# Mutating an antibody Fv against a DNA-binding protein

The Fv covers a largely polar surface of a DNA-binding protein, made of helices and neighbouring loops. Acidic and basic side chains lie there alongside amides and an exposed phenylalanine.

Target sequence: MSQQKAPDWQAEKQPEWVVNSARKIITGLPGGYAEAAQWLGVTEDALFNRLRPNSNQIFPIGWFMVLQRAGGNTHFADAVSRQSRSVNVRLPEVEDVDRDDINAKLMEAIEYIGKHSELVRKFTEDGEIDAAERKALDANTYRLIATFQEHILLLYSVFCPAEVTPIHKAKWCGPMP

Starting Fv: VH: QVQLQQSGAELVKPGASVKLSCKASGYTFTDYKIYWVKQRPGQGLEWIGEIDPEDGDTNFNEKFKSKATLTVDKSSSTAYMQLSSLTSEDSAVYYCTRGILKMYWGQGTLVTVSA VL: DIQMTQSPASLSVSVGETVTITCRASENIYEDLAWYQQKQGKSPQLLVYAANKLKDGVPSRFSGSGSGTQYSLKINSLQSEDFGSYYCQHIYSIPLTFGGGTKLEIK

Folding the sequences together gives this model.
């Protein structure tokens, strides 16, 4: 006789961390739930019915993409990355990057490295890094990584043949900010 | 203008079944779920379950899962709840409601289970 | 299941007074809370949704507040038509549990 149980993923159709990321995106909008429903072209009830953990109705990935764009954030992508023991970094759009920016972006990244060194020296003077200091270090580190990636993408967009162009272009993941 | 018109009072015997109706008007019936709520005399409110009129999908409070059956008829914009194997514990007013955020209530149907 | 503990169970007050009814959830419900008024012999009627948003047509003397596990309904300058029973309900997860109710009586 079979000992097979129902697959675990059906018992967790919509984990609480998915719902929480959707709520964070929605409450970050100036008009909250009403604005979110408007962006999606649905009733507020339809939106709310998909925000219940462990429910038959799940929040569609396409709705996350629309609402992240509307709110200018990556809360869902961040949640998925944390669940996958990863960090995501928002990539710049290639079309927003001017050819004259290749050296300028490298210099900007170098400025963030310099600021990082200054922050580390300052924040370690007393032998501890508090929560506010950690937040400042994290923010500068994020800016450094994003700026360096912009430099790399600009470099490739100018000097690489089209077939060598990386799949880093954001068209597959929906619009970047 | 949203209206939920429920069927009239029922007097039924123990062990029987009853089917309650809730006719919706003033909105697009398939746009909102229908919910059912129980209120025994002098007691609070208990949520029974919900049905999505678009596809007939249901969710229940586990307490009522074997007691209640929910259906809809899209053509008449009417939701139904059948209560089975009635006992005196099932004597109550039963409400249908529409929506979850801006919920509208029917007038209630009194069910009396009496030998 | 999420339990909703509503207090007080009953309250006797005079017209013009201010009343606060509270509702505690057994876990975070993320402001997914509604307040209802039920007058004798009538169906409940929605007063507040999303913890703090008044339904259209509800007098401004009603207000909802709260977050996390703690929520309140406040009635300023109580009127004679405000007596009846009040219920909270969370709409966060199945089952959508109600509070035990508060019977508001006017002296």
């Amino acid at each position: 006789m079979s000992q097979q149980k129902a697959p675990d993923w059906q018992a967790e159709k919509q984990p609480e961390w998915v719902v929480n990321s959707a709520r964070k995106i929605i409450t970050g909008l100036p008009g909250g739930y009403a604005e979110a429903a408007q962006w999606l072209g649905v009733t507020e009830d339809a939106l709310f019915n998909r925000l219940r953990p462990n429910s038959n109705q799940i929040f569609p990935i396409g709705w996350f993409m629309v609402l992240q764009r509307a709110g200018g954030n990556t809360h869902f992508a961040d949640a998925v990355s944390r669940q996958s023991r990863s960090v995501n970094v928002r990539l710049p759009e290639v079309e927003d990057v001017d050819r004259d920016d290749i050296n300028a972006k490298l210099m900007e990244a170098i400025e963030y490295i310099g600021k990082h060194s200054e922050l580390v020296r300052k924040f370690t003077e007393d032998g501890e890094i508090d929560a506010a200091e950690r937040k400042a270090l994290d923010a500068n580190t994020y800016r450094l990584i994003a700026t360096f990636q912009e430099h790399i993408l600009l470099l490739y967009s100018v000097f690489c043949p089209a077939e060598v162009t990386p799949i880093h272009k954001a068209k597959w993941c929906g619009p970047m900010p | 203008q949203v209206q939920l018109q429920q069927s009239g009072a029922e007097l039924v015997k123990p062990g029987a079944s009853v089917k309650l109706s809730c006719k919706a008007s003033g909105y697009t019936f398939t746009d909102y779920k229908i919910y059912w709520v129980k209120q025994r005399p002098g007691q609070g409110l208990e949520w029974i379950g919900e049905i999505d009129p678009e596809d007939g999908d249901t969710n229940f409070n586990e307490k009522f899962k074997s007691k209640a059956t929910l259906t809809v008829d899209k053509s008449s914009s009417t939701a139904y709840m059948q209560l089975s194997s009635l006992t005196s514990e099932d004597s109550a007013v039963y409400y249908c409601t529409r929506g979850i955020l801006k919920m509208y209530w029917g007038q209630g149907t009194l069910v009396t289970v009496s030998a | 299941d999420i339990q909703m503990t509503q207090s007080p169970a009953s309250l006797s007050v005079s017209v013009g007074e201010t009343v606060t009814i509270t509702c505690r959830a057994s876990e975070n419900i993320y402001e997914d809370l509604a307040w209802y008024q039920q007058k004798q012999g009538k169906s409940p009627q929605l007063l507040v949704y999303a913890a703090n948003k008044l339904k259209d047509g509800v007098p401004s003397r009603f207000s909802g507040s709260g977050s996390g596990t703690q929520y309140s309904l406040k009635i300023n300058s109580l009127q004679s038509e405000d007596f009846g029973s009040y219920y909270c309900q969370h709409i966060y997860s199945i089952p959508l549990t109600f509070g035990g109710g508060t019977k508001l009586e006017i002296k």

All structures and effects on binding described here are computed, not measured. Binder residues are marked HC (heavy chain) or LC (light chain) and numbered sequentially along each chain; unmarked residues belong to the target. Each round mutates the incumbent, the best design so far, and is compared with it.

## Round 1

LC D32Y + Y92A + I94V alters CDR-L1 and CDR-L3. LC Asp32 forms a salt bridge with Arg23 and lies against Phe48, LC Tyr92 hydrogen-bonds to Glu16 and contacts Arg23 and Pro53, and LC Ile94 grazes Arg52.

The combination is predicted to be harmless but no better, and is not kept. LC Tyr32 hydrogen-bonds to Arg23 and packs against it and Phe48, while LC Ala92 and LC Val94 make only faint contact. Gains and losses may cancel.

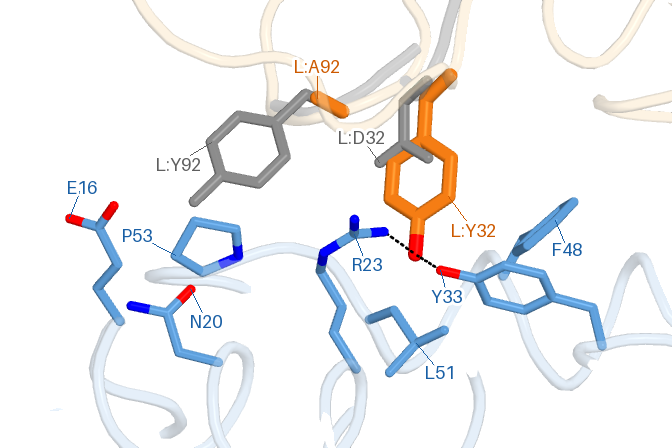
LC D32Y + Y92A near Glu16, Arg23, Phe48 and Pro53, with old side chains gray, new ones orange and target residues blue. Only one of the repeated predictions is pictured each time, with dashes for its possible hydrogen bonds; only those that persist from model to model count as bonds in the text.

## Round 2

HC N59Q lengthens a CDR-H2 amide that only brushes Asn56.

The mutation is predicted to be helpful and enters the incumbent. HC Gln59 rests against Asn56 and hydrogen-bonds to its backbone and to Ser55; the extra methylene probably brings the amide within reach of this loop. LC Tyr30 also gains a hydrogen bond to Glu16.

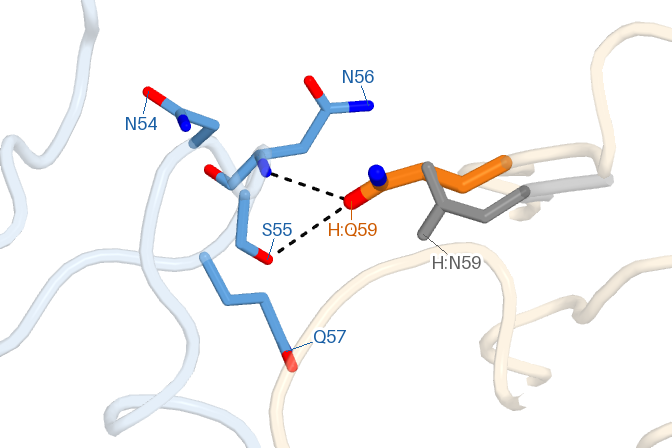
HC N59Q beside Ser55, Asn56 and Gln57.

## Round 3

HC Y32E + D52E + I100T spans the heavy-chain CDRs. HC Tyr32 rests on Asp45, and HC Asp52 hydrogen-bonds to Gln57. HC Ile100 contacts Asp45 and Arg52, and its backbone hydrogen-bonds to Asp45.

This set is predicted to be harmful and is dropped. HC Glu32 puts negative charge near Asp45, and HC Glu52 loses the bond to Gln57. HC Thr100 keeps the backbone bond and adds one to Asn49, but gives up the packing. Repulsion and lost contacts could both contribute.

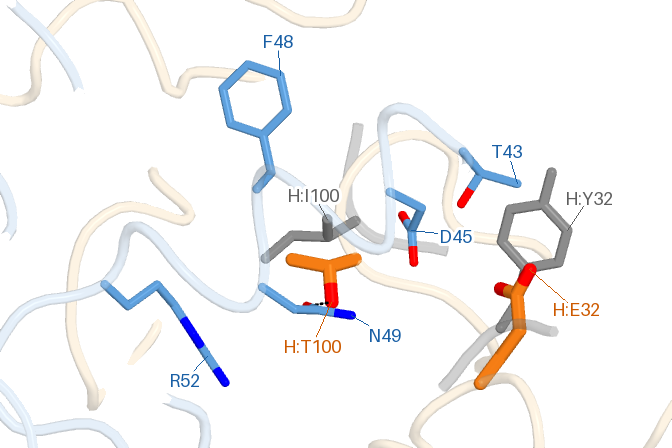
HC Y32E + I100T near Asp45, Asn49 and Arg52.

## Round 4

HC M103K places a positive charge at a CDR-H3 position with no consistent target contact.

The predicted effect is neutral, so the incumbent stands. HC Lys103 scarcely reaches Glu44. Elsewhere, LC Tyr49 gains contacts with Glu44, while HC Asp52 and HC Gln59 each lose a hydrogen bond, perhaps an even exchange.

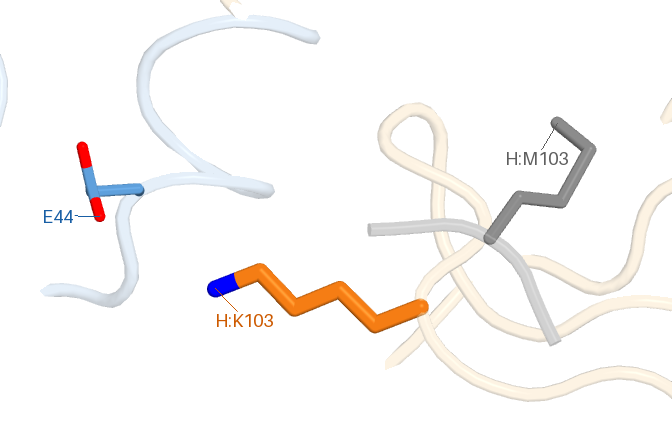
HC M103K near Glu44.

## Round 5

HC G99N adds a side chain to a CDR-H3 glycine that lightly touches Asp45.

It is predicted to be very harmful and is discarded. No reliable complex is modelled, so new contacts cannot be read. The loop may need glycine's small size or backbone freedom.

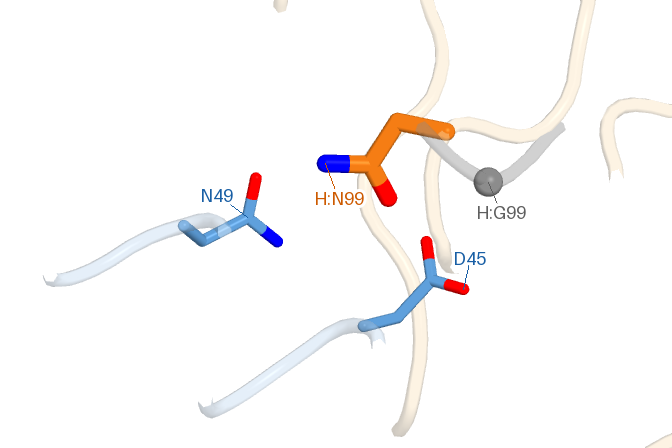
HC G99N, laid onto the incumbent's pose, near Asp45 and Asn49.

## Round 6

HC L101N replaces a CDR-H3 leucine that packs against Glu44 and Phe48 and hydrogen-bonds through its backbone to Asp45.

This mutation, predicted to be strongly harmful, is rejected. The variant's placement is uncertain, but a polar amide is probably a poor substitute for leucine against a phenyl ring.

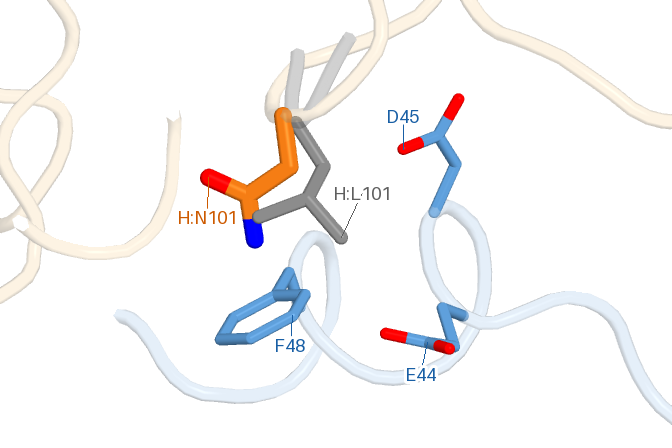
HC L101N beside Glu44, Asp45 and Phe48.

## Round 7

HC I100M is combined with LC Y30M + I91L. HC Ile100 engages Asp45 and Arg52, LC Tyr30 hydrogen-bonds to Glu16 and lies against Arg23, and LC Ile91 skims Arg52.

Together they are predicted to be very harmful, and none is kept. No dependable pose emerges. All the replacements are hydrophobic, so shape or the lost hydroxyl may matter, but no mutation can be singled out.

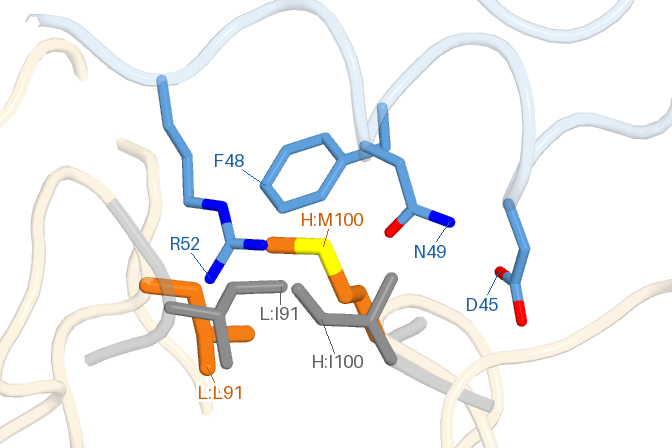
HC I100M and LC I91L near Asp45, Phe48 and Arg52.

## Round 8

HC Y32K + I100Y + L101E changes residues that all contact Asp45. HC Ile100 also touches Arg52, and HC Leu101 touches Glu44 and Phe48.

The prediction is again strongly harmful, and the incumbent is unchanged. Without a credible model of the complex, the cause is open. HC Glu101 might be repelled by Glu44 and Asp45, and HC Tyr100 might be too bulky.

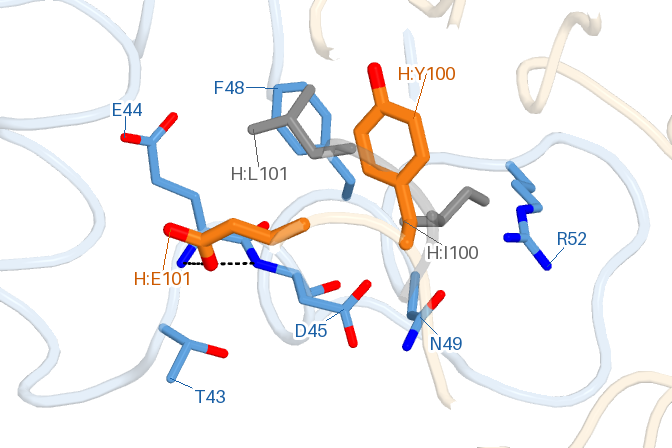
HC I100Y + L101E near Glu44, Asp45, Phe48 and Arg52.

## Round 9

HC K33M removes a charge from CDR-H1. HC Lys33 contacts Asn49 and hydrogen-bonds to Gln57, but sits close to the similarly charged Arg52.

The exchange is predicted to be helpful and is carried forward. HC Met33 packs against Asn49 and Gln57, and CDR-H2 gains packing on Ser55 and Asn56. Relief of repulsion from Arg52 probably outweighs the hydrogen bonds lost here and between LC Tyr30 and Glu16.

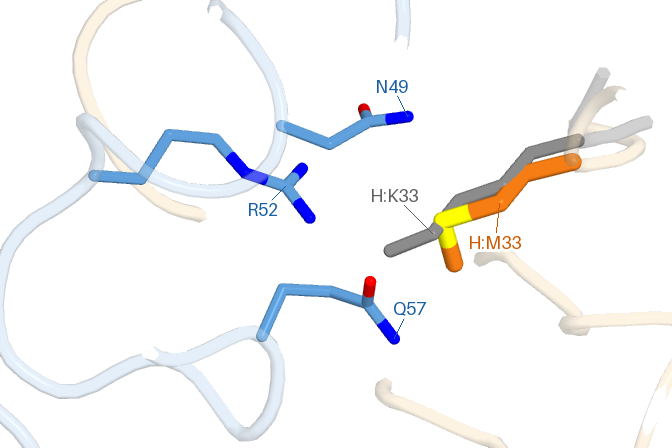
HC K33M beside Asn49, Arg52 and Gln57.

## Round 10

HC M33D + M103K is paired with LC D32L. HC Met33 rests on Asn49 and Gln57, HC Met103 has no stable contact, and LC Asp32 pairs with Arg23 and touches Phe48.

Predicted to be helpful, the variant becomes the incumbent. HC Asp33 hydrogen-bonds to Asn49 and Gln57, and its charge should suit the nearby Arg52. LC Leu32 trades the salt bridge for hydrophobic contact with Tyr33 and Phe48, while HC Ile100 gains packing on Phe48 and Asn49. HC Lys103 stays off the interface and was neutral alone, so the other mutations are likelier contributors, though neither is isolated.

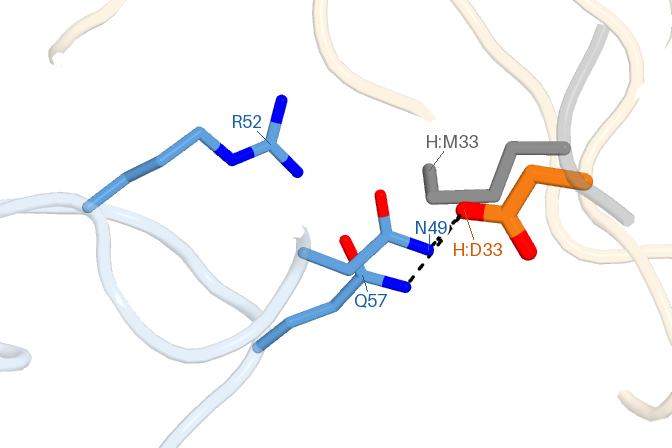
HC M33D beside Asn49, Arg52 and Gln57.

## Round 11

HC L101Y enlarges a residue that now packs against Asp45 and Phe48 and retains its backbone bond to Asp45.

Tyrosine is predicted to be very harmful and is not adopted. It hardly touches Phe48, the backbone bond disappears, and HC Asp33 and HC Gln59 each lose a hydrogen bond. The ring probably fits poorly and shifts the interface.

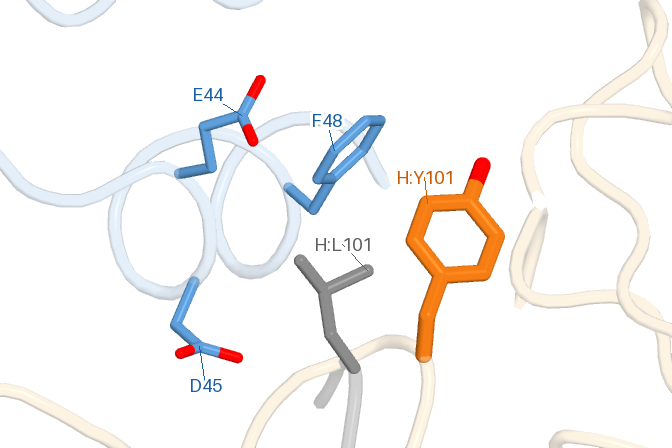
HC L101Y beside Glu44, Asp45 and Phe48.

## Round 12

HC D57Y + G99L accompanies LC Y49F. HC Asp57 hydrogen-bonds to Asn56, and HC Gly99 grazes Asp45. LC Tyr49, a framework residue, hydrogen-bonds to Glu44 and packs against it and Phe48.

The set is predicted to be severely harmful and is abandoned. No trustworthy pose is obtained. Loss of the glycine could suffice, given round 5, but the original hydrogen-bonding groups at the other sites are also gone.

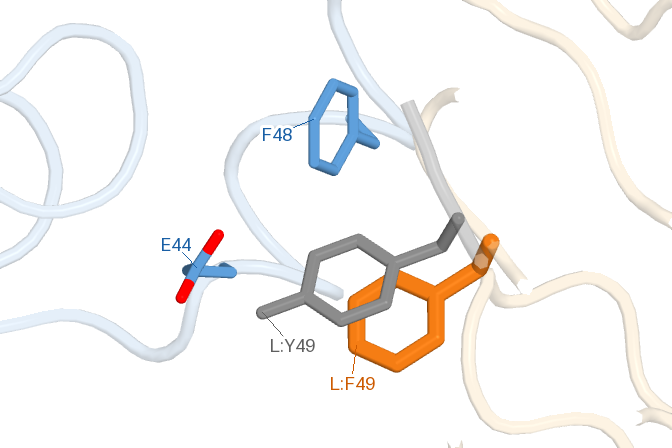
LC Y49F beside Glu44 and Phe48.

## Round 13

HC G99K puts a long, basic side chain where glycine lightly touches Asp45.

A strongly harmful effect is predicted, and glycine stays. The complex cannot be modelled with confidence. Even a charge complementary to Asp45 does not help, which suggests a constraint of space or loop conformation.

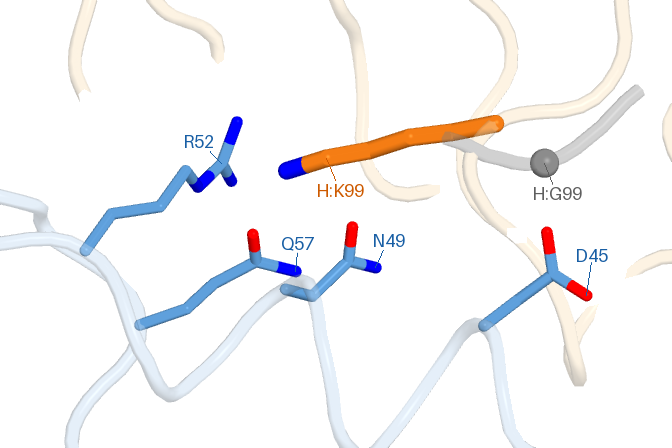
HC G99K, laid onto the incumbent's pose, near Asp45, Asn49 and Arg52.

## Round 14

HC I100M is combined with LC Y30L + I94L. HC Ile100 contacts Asp45, Phe48, Asn49 and Arg52, LC Tyr30 lies against Arg23, and LC Ile94 brushes Arg52 and Ser55.

The variant is predicted to be very harmful and is set aside, with no reliable pose to inspect. As in round 7, both HC Ile100 and LC Tyr30 are replaced, so either or both may be important.

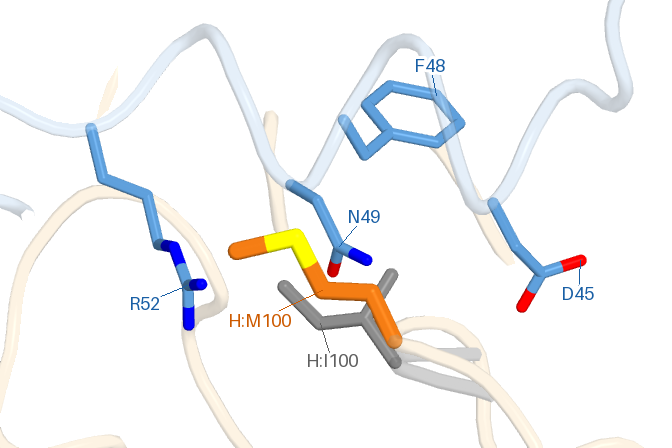
HC I100M, laid onto the incumbent's pose, near Asp45, Phe48, Asn49 and Arg52.

## Round 15

HC L101H substitutes a polar ring for the leucine contacting Asp45 and Phe48.

Histidine is predicted to be harmful, and leucine is retained. HC His101 hydrogen-bonds to Asp45 and still meets Phe48, but HC Ile100 loses its backbone bond to Asp45 and LC Tyr49 loses Glu44. Leucine's size and nonpolar shape appear to seat the loop better than any replacement tried.

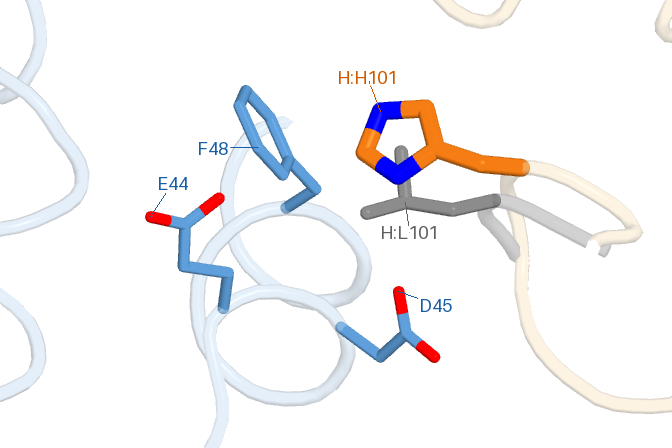
HC L101H beside Glu44, Asp45 and Phe48.

## Round 16

LC Y92F removes the hydroxyl from a tyrosine that hydrogen-bonds to Glu16 and rests on Pro53.

The mutation is predicted to be harmless, offers no gain and is not kept. LC Phe92 preserves the Pro53 contact, suggesting that the bond to Glu16 contributes little.

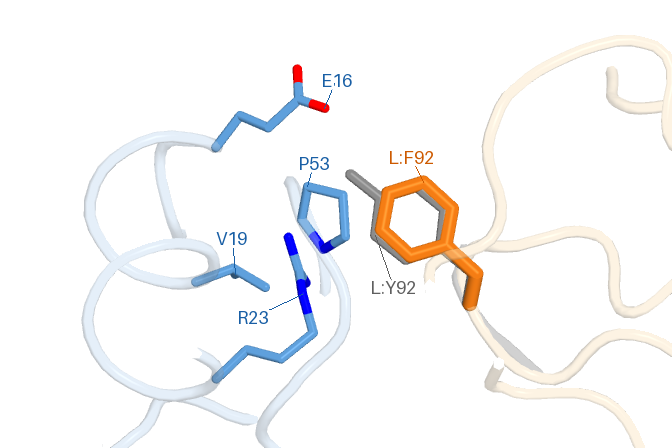
LC Y92F near Glu16, Arg23 and Pro53.

## The best design and the target's preferences

The round 10 design is best overall, carrying HC K33D + N59Q + M103K and LC D32L. Its predicted binding is far better than that of the starting Fv, and confidence in its modelled interface is moderate.

Final Fv: VH: QVQLQQSGAELVKPGASVKLSCKASGYTFTDYDIYWVKQRPGQGLEWIGEIDPEDGDTQFNEKFKSKATLTVDKSSSTAYMQLSSLTSEDSAVYYCTRGILKKYWGQGTLVTVSA VL: DIQMTQSPASLSVSVGETVTITCRASENIYELLAWYQQKQGKSPQLLVYAANKLKDGVPSRFSGSGSGTQYSLKINSLQSEDFGSYYCQHIYSIPLTFGGGTKLEIK

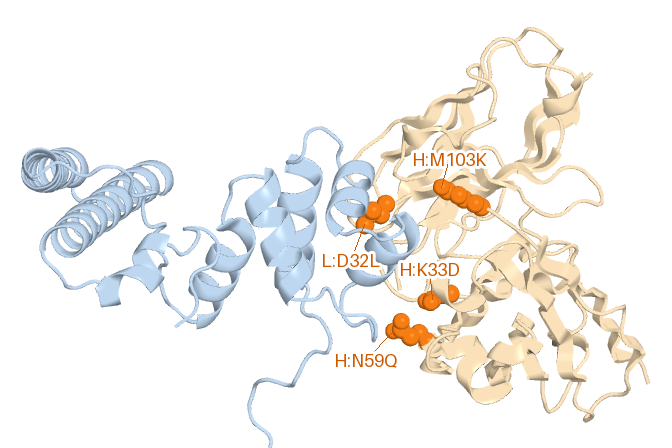
The final complex, with the target pale blue, the binder pale orange and side chains differing from the start as orange spheres.

Against the helix bearing Asp45 and Phe48, the predictions favor glycine at HC 99, followed by the branched aliphatic HC Ile100 and HC Leu101, whose backbones hydrogen-bond to Asp45. The evidence for isoleucine comes only from combined mutations. LC Leu32 and LC Tyr49 add packing around Phe48.

Toward Asn49, Arg52 and the Ser55–Gln57 loop, they favor polar partners: aspartate at HC 33 and glutamine at HC 59, alongside the original HC Tyr35, HC Glu50 and HC Asp57. HC 103 and the hydroxyl of LC Tyr92 appear tolerant of change.

They argue against any side chain at HC 99, polar or aromatic residues at HC 101, positive charge at HC 33 beside Arg52 and, less certainly, negative charge facing Glu44 and Asp45.